# Mutating a nanobody against an ArsA HSP20-like domain

The surface this nanobody covers is mostly β-strand, with leucines set among charged side chains and a neighboring loop that presents a lysine and a tryptophan. It belongs to an ArsA HSP20-like domain-containing protein from Sulfolobaceae. Every structure and binding outcome here comes from computation, not experiment.

Target sequence: MPAFRDLDELIKNLIKKEEEKLRRIEEEFEKEFKGFSSPLYSFRETDESYEYLIDMPKANLSTLKVESRPRKLYIACKTKDGKEYRLNITLPEDADPATMDVSKAKWLLKVTIKKRK

Starting nanobody: QWQLVESGGGLVQAGGSLRLSCTASGFTVSDYWNGWYRQTAGNEREWVALIDKGGGFYYADSVKGRFTISRDNAKNTVYLQMNSLKPEDTAVYYCTALEWDDSDRLPEYWGQGTPVTVSS

Structure prediction before any mutation:
Amino acid sequence: MPAFRDLDELIKNLIKKEEEKLRRIEEEFEKEFKGFSSPLYSFRETDESYEYLIDMPKANLSTLKVESRPRKLYIACKTKDGKEYRLNITLPEDADPATMDVSKAKWLLKVTIKKRK
Amino acid sequence: QWQLVESGGGLVQAGGSLRLSCTASGFTVSDYWNGWYRQTAGNEREWVALIDKGGGFYYADSVKGRFTISRDNAKNTVYLQMNSLKPEDTAVYYCTALEWDDSDRLPEYWGQGTPVTVSS
């Protein structure tokens, strides 16, 4: 049954390839988030925009960094006790990062990104 | 002066419901973001729900679909309807009002808390 042996080896190779991809993803995630906390957040979609509300207890918002890239939103902020929050959000495909609006209150952050027309 | 008073807490069996109220005096709730946080012993306050000035709602993932925040401007009161309660929801629940501004100088207001116990 050569077709079954060939298929079995193909499946095994695909599984190993996917396992290696997952391991690389886990290693990259570990390097980026080592020693950091991931804050809780909520996602809301309106007719015109995407909204992210991010809760960062003890945040020192004077240290806030918000960076938009294609399909990605990065947030970093130190806490008042010297630790750091980091969050990486994948944006919807039609999100326009050039329209990013950032507003904040005490320990809360709201990021609004309009949809492309 | 500026006060927030929570009520409606108590003892309830798992699967039950409670409605928390937070009544403001000295200010108008709709001029602020309003919210509910909860706290267990030895832990920091945990976000539960928020309502913005325009009536947009935000919920923590752990309570989505079970809890509903609402505001009655005529009564100057914010509510938290808690359905399908679980023992993990046992906490002291605090309401808050805060100005949405990037200044740390503006005050934040907290109630004194209302305890909720969910028995298994």

Numbering runs sequentially along each chain, without an antibody scheme. Each mutant is made from, and compared with, the best design so far, called the parent sequence.

## W33Y/L106R

In the binder's CDR1, Trp33 rests on target Leu53 and Lys110, while Leu106 in CDR3 makes a backbone hydrogen bond to target Lys106. How do tyrosine and arginine fare in their places?

The pair is computed to be unfavorable, with no reliable binding geometry. A smaller ring may cover Leu53 less well, but either mutation could be responsible.

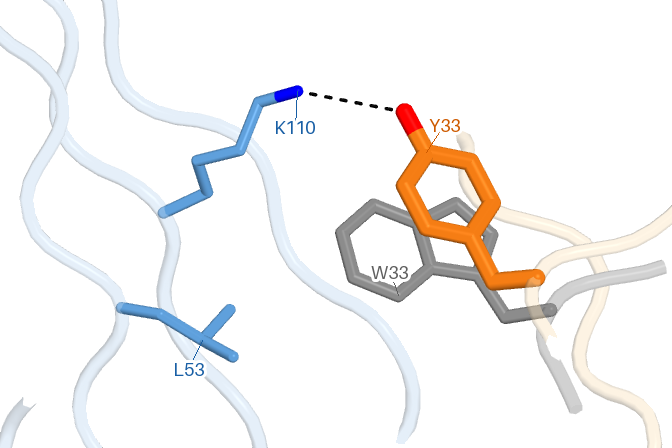
W33Y beside target Leu53 and Lys110, with the old side chain gray, the new one orange and target residues blue. The close-ups each come from a single predicted structure, whose polar contacts are dashed; only those that persist from model to model count as bonds in the text.

## E108Y

Glu108 in CDR3 lies against target Lys106 and Trp107. Does tyrosine suit this loop?

This swap is computed to be unfavorable, and the binder's placement becomes uncertain. A negative charge probably complements the lysine better than a neutral ring does.

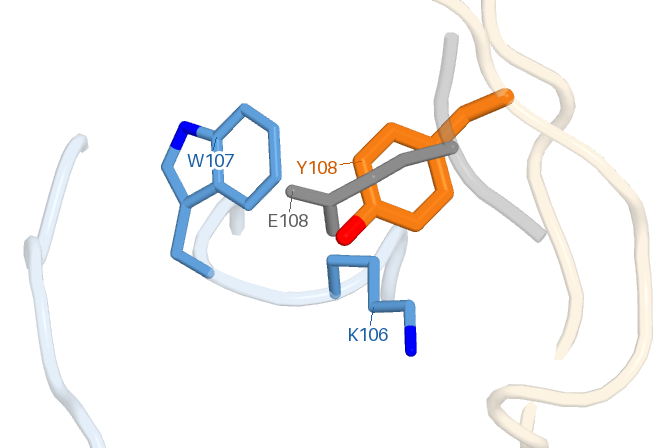
E108Y with target Lys106 and Trp107.

## L50F/L98E

Leu50 in CDR2 meets target Leu53 and Leu108, and Leu98 in CDR3 grazes target Ala105 and Leu108. What happens when one grows and the other gains a charge?

The result is computed to be strongly unfavorable, and no dependable complex emerges. Phenylalanine may crowd the leucines, or glutamate may lose water without finding a polar partner.

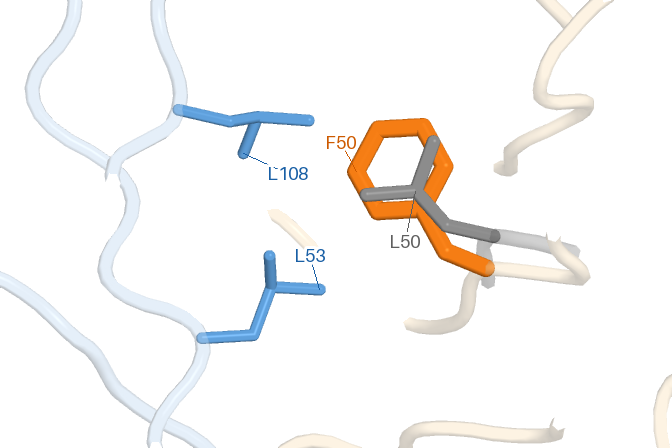
L50F with target Leu53 and Leu108.

## D101Y

Asp101 in CDR3 only brushes target Lys104, Ala105 and Lys106. What does a large aromatic side chain do here?

Tyrosine is computed to be unfavorable. There is no trustworthy pose to inspect, but added bulk or lost charge near the lysines could matter.

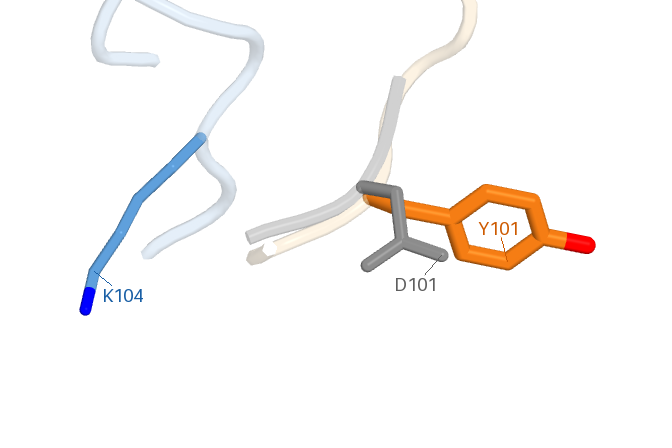
D101Y next to target Lys104.

## Y58F/D102S

Tyr58 in CDR2 lies across target Ser42, Arg44 and Leu53 and hydrogen-bonds to Glu51. Asp102 in CDR3 contacts target Lys104, with a hydrogen bond between their backbones. What follows from trimming both side chains?

The computed effect is about neutral, so the parent sequence stays. Phe58 contacts target Arg44, Glu51, Leu53 and Lys110, while Ser102 hardly reaches Lys104. Both original hydrogen bonds go, as do binder Trp47's contact with target Tyr41 and binder Asp104's backbone bond to target Lys106. Gains and losses may cancel.

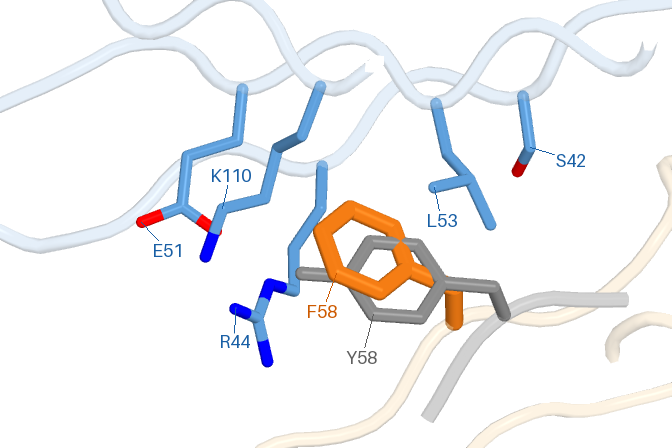
Y58F among target Ser42, Arg44, Glu51, Leu53 and Lys110.

## W33K

Can lysine take over from binder Trp33 against target Leu53 and Lys110?

The mutation is computed to be highly unfavorable, leaving no credible pose. It probably suffers from both removing a broad ring and putting positive charge near a target lysine.

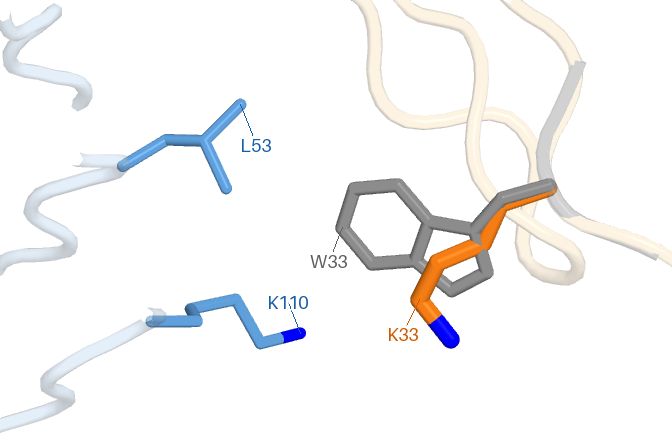
W33K laid onto the earlier design's pose, with target Leu53 and Lys110.

## Y58F/D101G

Binder Tyr58 again gives up the hydroxyl that bonds to target Glu51, while binder Asp101, in light contact with target Lys104 through Lys106, loses its side chain. How does this pairing do?

It is computed to be strongly favorable and becomes the parent sequence. Phe58 spans target Ser42, Arg44, Glu51, Leu53 and Lys110, and Gly101 hydrogen-bonds backbone to backbone with target Lys104. Binder Asp52 and Asp102 gain salt bridges to target Lys110 and Lys104, respectively. Meanwhile, binder Trp47 leaves target Tyr41, and binder Trp100 loses its contact with target Leu53 and its hydrogen bond to Ser103.

Glycine's flexibility may let CDR3 settle against the target strand, though neither mutation is tested alone.

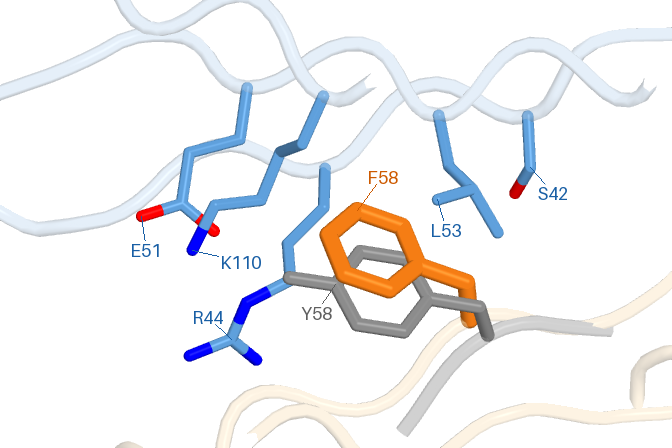
Y58F with target Ser42, Arg44, Glu51, Leu53 and Lys110.

## F57T/R105N

Phe57 in CDR2 skims target Arg44, and Arg105 in CDR3 skims target Lys106. Do smaller, neutral polar residues make a difference at these margins?

Together they are computed to be favorable, and both are carried forward. Thr57 and Asn105 touch the same residues just as lightly, so contacts do not explain the gain. Less positive charge near Lys106 is one possibility.

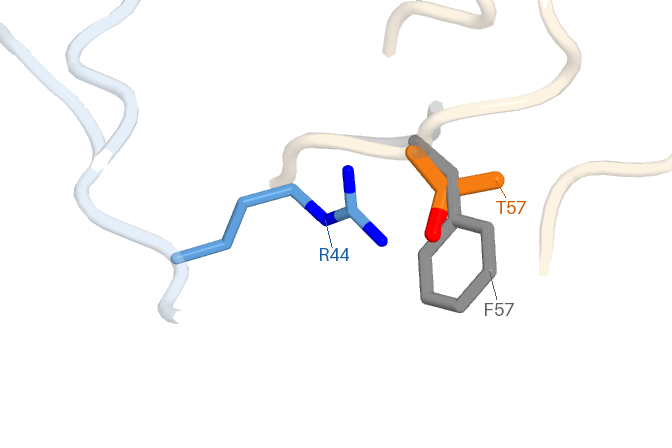
F57T beside target Arg44.

## W100Y/E108R

In CDR3, Trp100 now rests on target Ser103, while Glu108 lies against target Trp107 and forms a salt bridge with Lys106. What comes of a smaller ring and a reversed charge?

This mutant is computed to be very unfavorable and cannot be placed with confidence. Repulsion between Arg108 and target Lys106 is plausible, although the tyrosine may contribute.

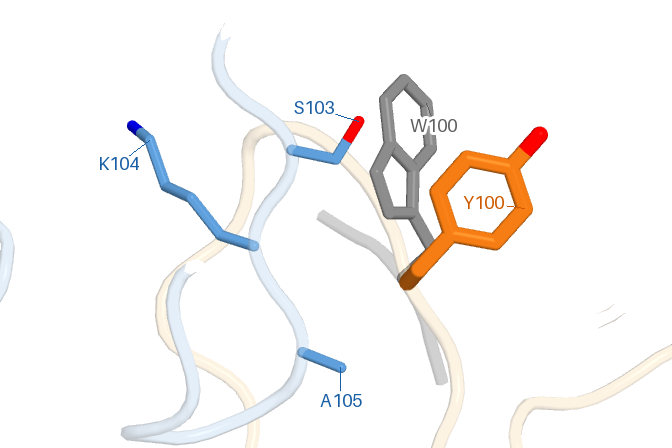
W100Y with target Ser103, Lys104 and Ala105.

## G56N/F58Q

Gly56 in CDR2 just reaches target Arg44, and binder Phe58 covers the patch around target Leu53. Will two amide side chains serve here?

The combination is computed to be strongly unfavorable, with no well-defined complex. Glutamine may be a poor substitute for a flat nonpolar ring, and replacing glycine could strain the loop.

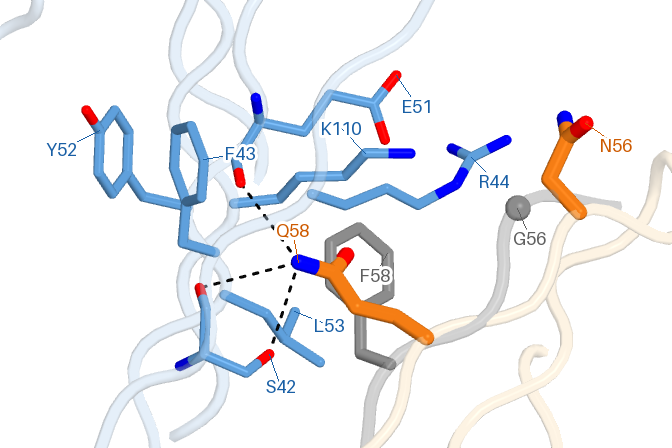
G56N/F58Q with target Ser42, Phe43, Arg44, Glu51, Tyr52, Leu53 and Lys110.

## F58L/W100S

What if two binder aromatics shrink together, Phe58 on the patch around target Leu53 and Trp100 on target Ser103?

By a wide margin, the change is computed to be unfavorable. Leu58 keeps only target Arg44 and Leu53, Ser100 grazes target Lys104 and Ala105, and binder Lys64 gains a hydrogen bond to target Ser42. Reduced coverage at position 58 is a likely cost, though the serine's share is unknown.

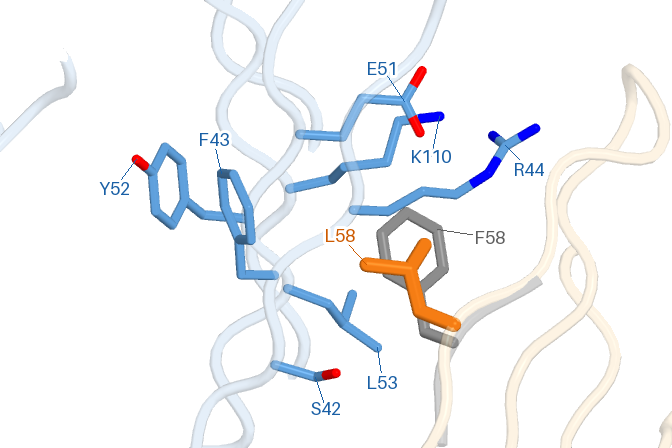
F58L with target Ser42, Phe43, Arg44, Glu51, Tyr52, Leu53 and Lys110.

## F58Y/L98G

Binder Phe58, whose reach includes target Lys110, reverts to tyrosine, and binder Leu98, now nestled against target Trp107 and Leu108, becomes glycine. How does the interface respond?

The mutant is computed to be highly unfavorable. Tyr58 regains its bond to target Glu51 but leaves Lys110, and Gly98 makes no lasting contact. Binder Trp100 picks up target Leu53, Ala105 and Leu108, while binder Trp33 loses target Ser103 and Lys104, and binder Asp104 loses its backbone bond to target Lys106. Removing the leucine may open a gap that rearranges its neighbors, but the two effects are not separated.

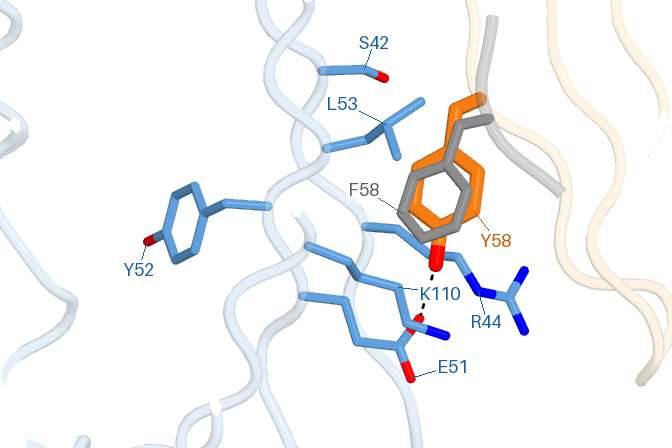
F58Y with target Ser42, Arg44, Glu51, Tyr52, Leu53 and Lys110.

## D52S/W100N

Asp52 in CDR2 pairs with target Lys110 but sits near the like charge of target Glu51, and binder Trp100 leans on target Ser103. Are small neutral residues a better match?

These two are computed to be very unfavorable, and the binding geometry is unresolved. Losing the salt bridge may outweigh any relief from repulsion, with Asn100 possibly adding to the cost.

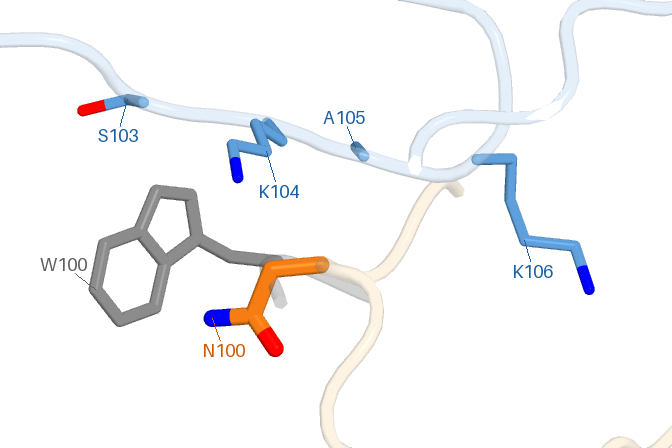
W100N laid onto the earlier design's pose, with target Ser103, Lys104, Ala105 and Lys106.

## W100N/G101Y

Binder Trp100 contacts target Ser103, and binder Gly101 bonds to the backbone of target Lys104. What happens if the aromatic bulk moves one position along?

The shift is computed to be unfavorable. Tyr101 keeps the backbone bond, while Asn100 lightly touches target Ser103 through Ala105. Binder Trp33 gains target Leu53, but binder Glu108 loses its salt bridge to target Lys106. The backbone bond evidently does not require glycine, so the cost may lie in the loop's wider fit.

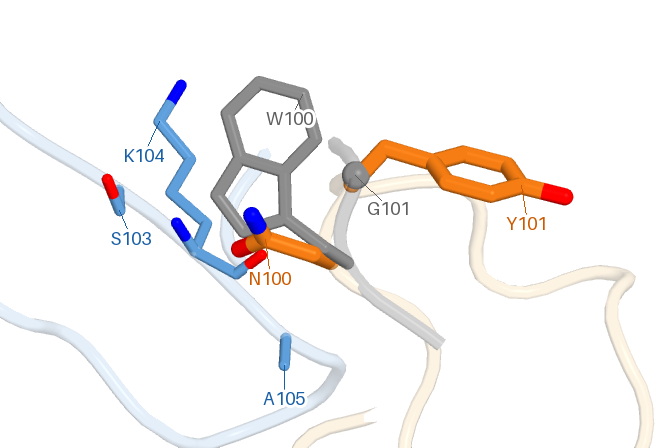
W100N/G101Y with target Ser103, Lys104 and Ala105.

## W100T

With nothing else changed, how does threonine compare with binder Trp100, which sits against target Ser103?

Threonine is computed to be strongly favorable and joins the parent sequence. It only grazes target Lys104 and Ala105, and binder Asp102 loses its packing against Lys104, so contacts offer no clear explanation. A compact, β-branched residue may suit the local backbone. The earlier losses involving this position all included a second mutation, so they did not show that tryptophan was needed.

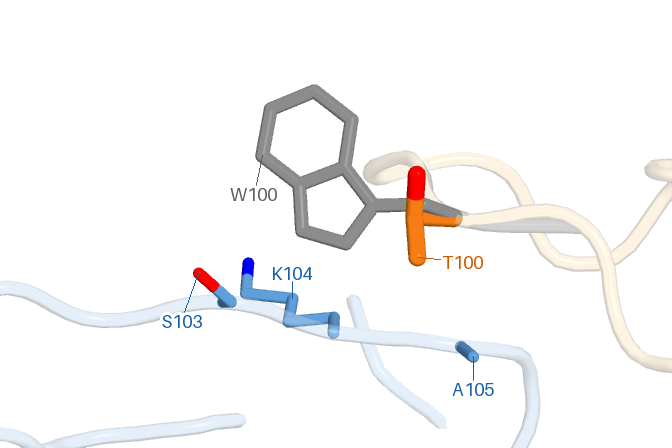
W100T with target Ser103, Lys104 and Ala105.

## W33H/F58E

Binder Trp33 now covers target Ser103, Lys104, Ala105, Leu108 and Lys110, while binder Phe58 covers the patch containing target Glu51 and Leu53. Can more polar residues fill these roles?

The exchange is computed to be strongly unfavorable, without a reliable pose. Both mutations reduce nonpolar surface, and Glu58 may also repel target Glu51.

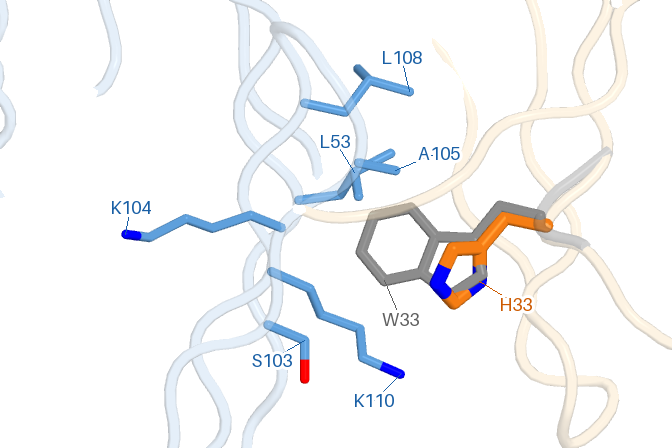
W33H laid onto the earlier design's pose, with target Leu53, Ser103, Lys104, Ala105, Leu108 and Lys110.

## F58L/G101N

What about leucine for binder Phe58, over target Leu53 and its neighbors, together with asparagine for binder Gly101, the backbone partner of target Lys104?

This pairing is computed to be highly unfavorable, and no convincing complex results. Leucine may cover too little surface, while asparagine may restrict the CDR3 backbone.

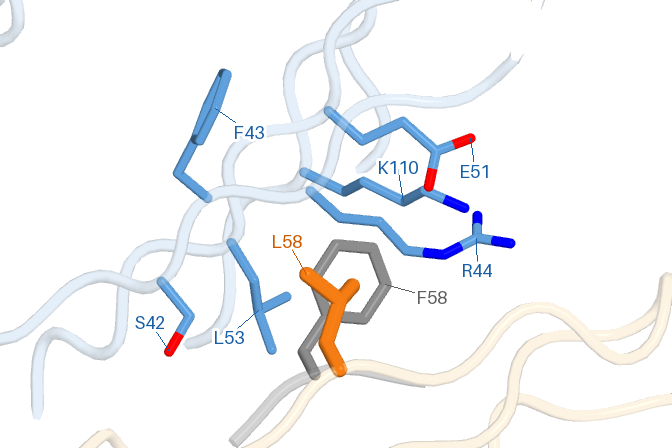
F58L with target Ser42, Phe43, Arg44, Glu51, Leu53 and Lys110.

## W33K

Does lysine behave differently now that binder Trp33 lies along target Ser103 through Ala105, Leu108 and Lys110?

Once more it is computed to be very unfavorable, with no trustworthy placement. A flexible cation between two target lysines is probably a poor replacement for the indole ring.

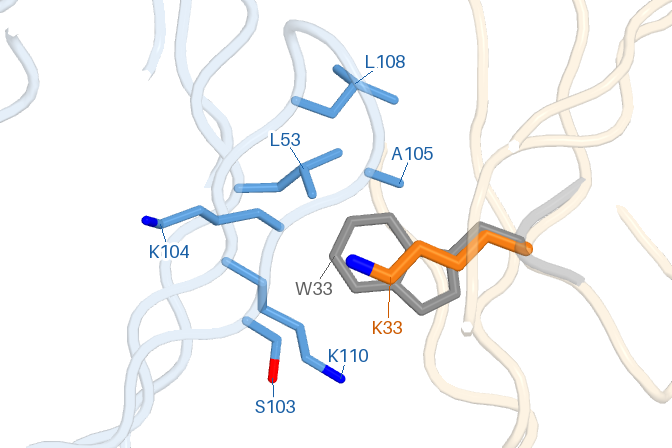
W33K laid onto the earlier design's pose, with target Leu53, Ser103, Lys104, Ala105, Leu108 and Lys110.

## What the target wants from a binder

The best design carries F57T/Y58F/W100T/D101G/R105N and is computed to be far more favorable than the start.

Final sequence: QWQLVESGGGLVQAGGSLRLSCTASGFTVSDYWNGWYRQTAGNEREWVALIDKGGGTFYADSVKGRFTISRDNAKNTVYLQMNSLKPEDTAVYYCTALETGDSDNLPEYWGQGTPVTVSS

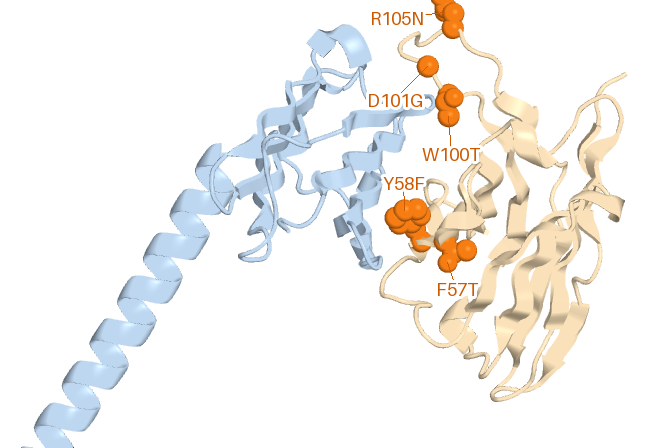
The final complex, with the target pale blue, the binder pale orange and side chains that differ from the start as orange spheres.

The predictions favor broad aromatic rings on the target's strands: binder Trp33 over target Ala105 and Leu108, and binder Phe58 over target Leu53 and its charged neighbors. Binder Leu50 and Leu98 add nonpolar packing. In the framework, which these mutants leave untested, Tyr37 and Trp110 meet target Trp107, Trp47 covers target Ser42, Leu53 and Asp55, and Glu44 pairs with target Lys58.

Around that core, the models favor acidic partners for the target's lysines, with binder Asp52, Asp102 and Glu108 facing Lys110, Lys104 and Lys106, respectively. They also favor a compact CDR3, with threonine at 100 and glycine at 101, whose backbone bonds to target Lys104 and Lys106. Neutral polar residues at binder positions 57 and 105 are favored as a pair.

The clearest things to avoid, each predicted from a single mutation, are lysine at binder position 33 and tyrosine at 101 or 108. Double mutants also argue, less directly, against losing the ring at 58, replacing the leucines at 50 and 98, or removing the negative charge at 52.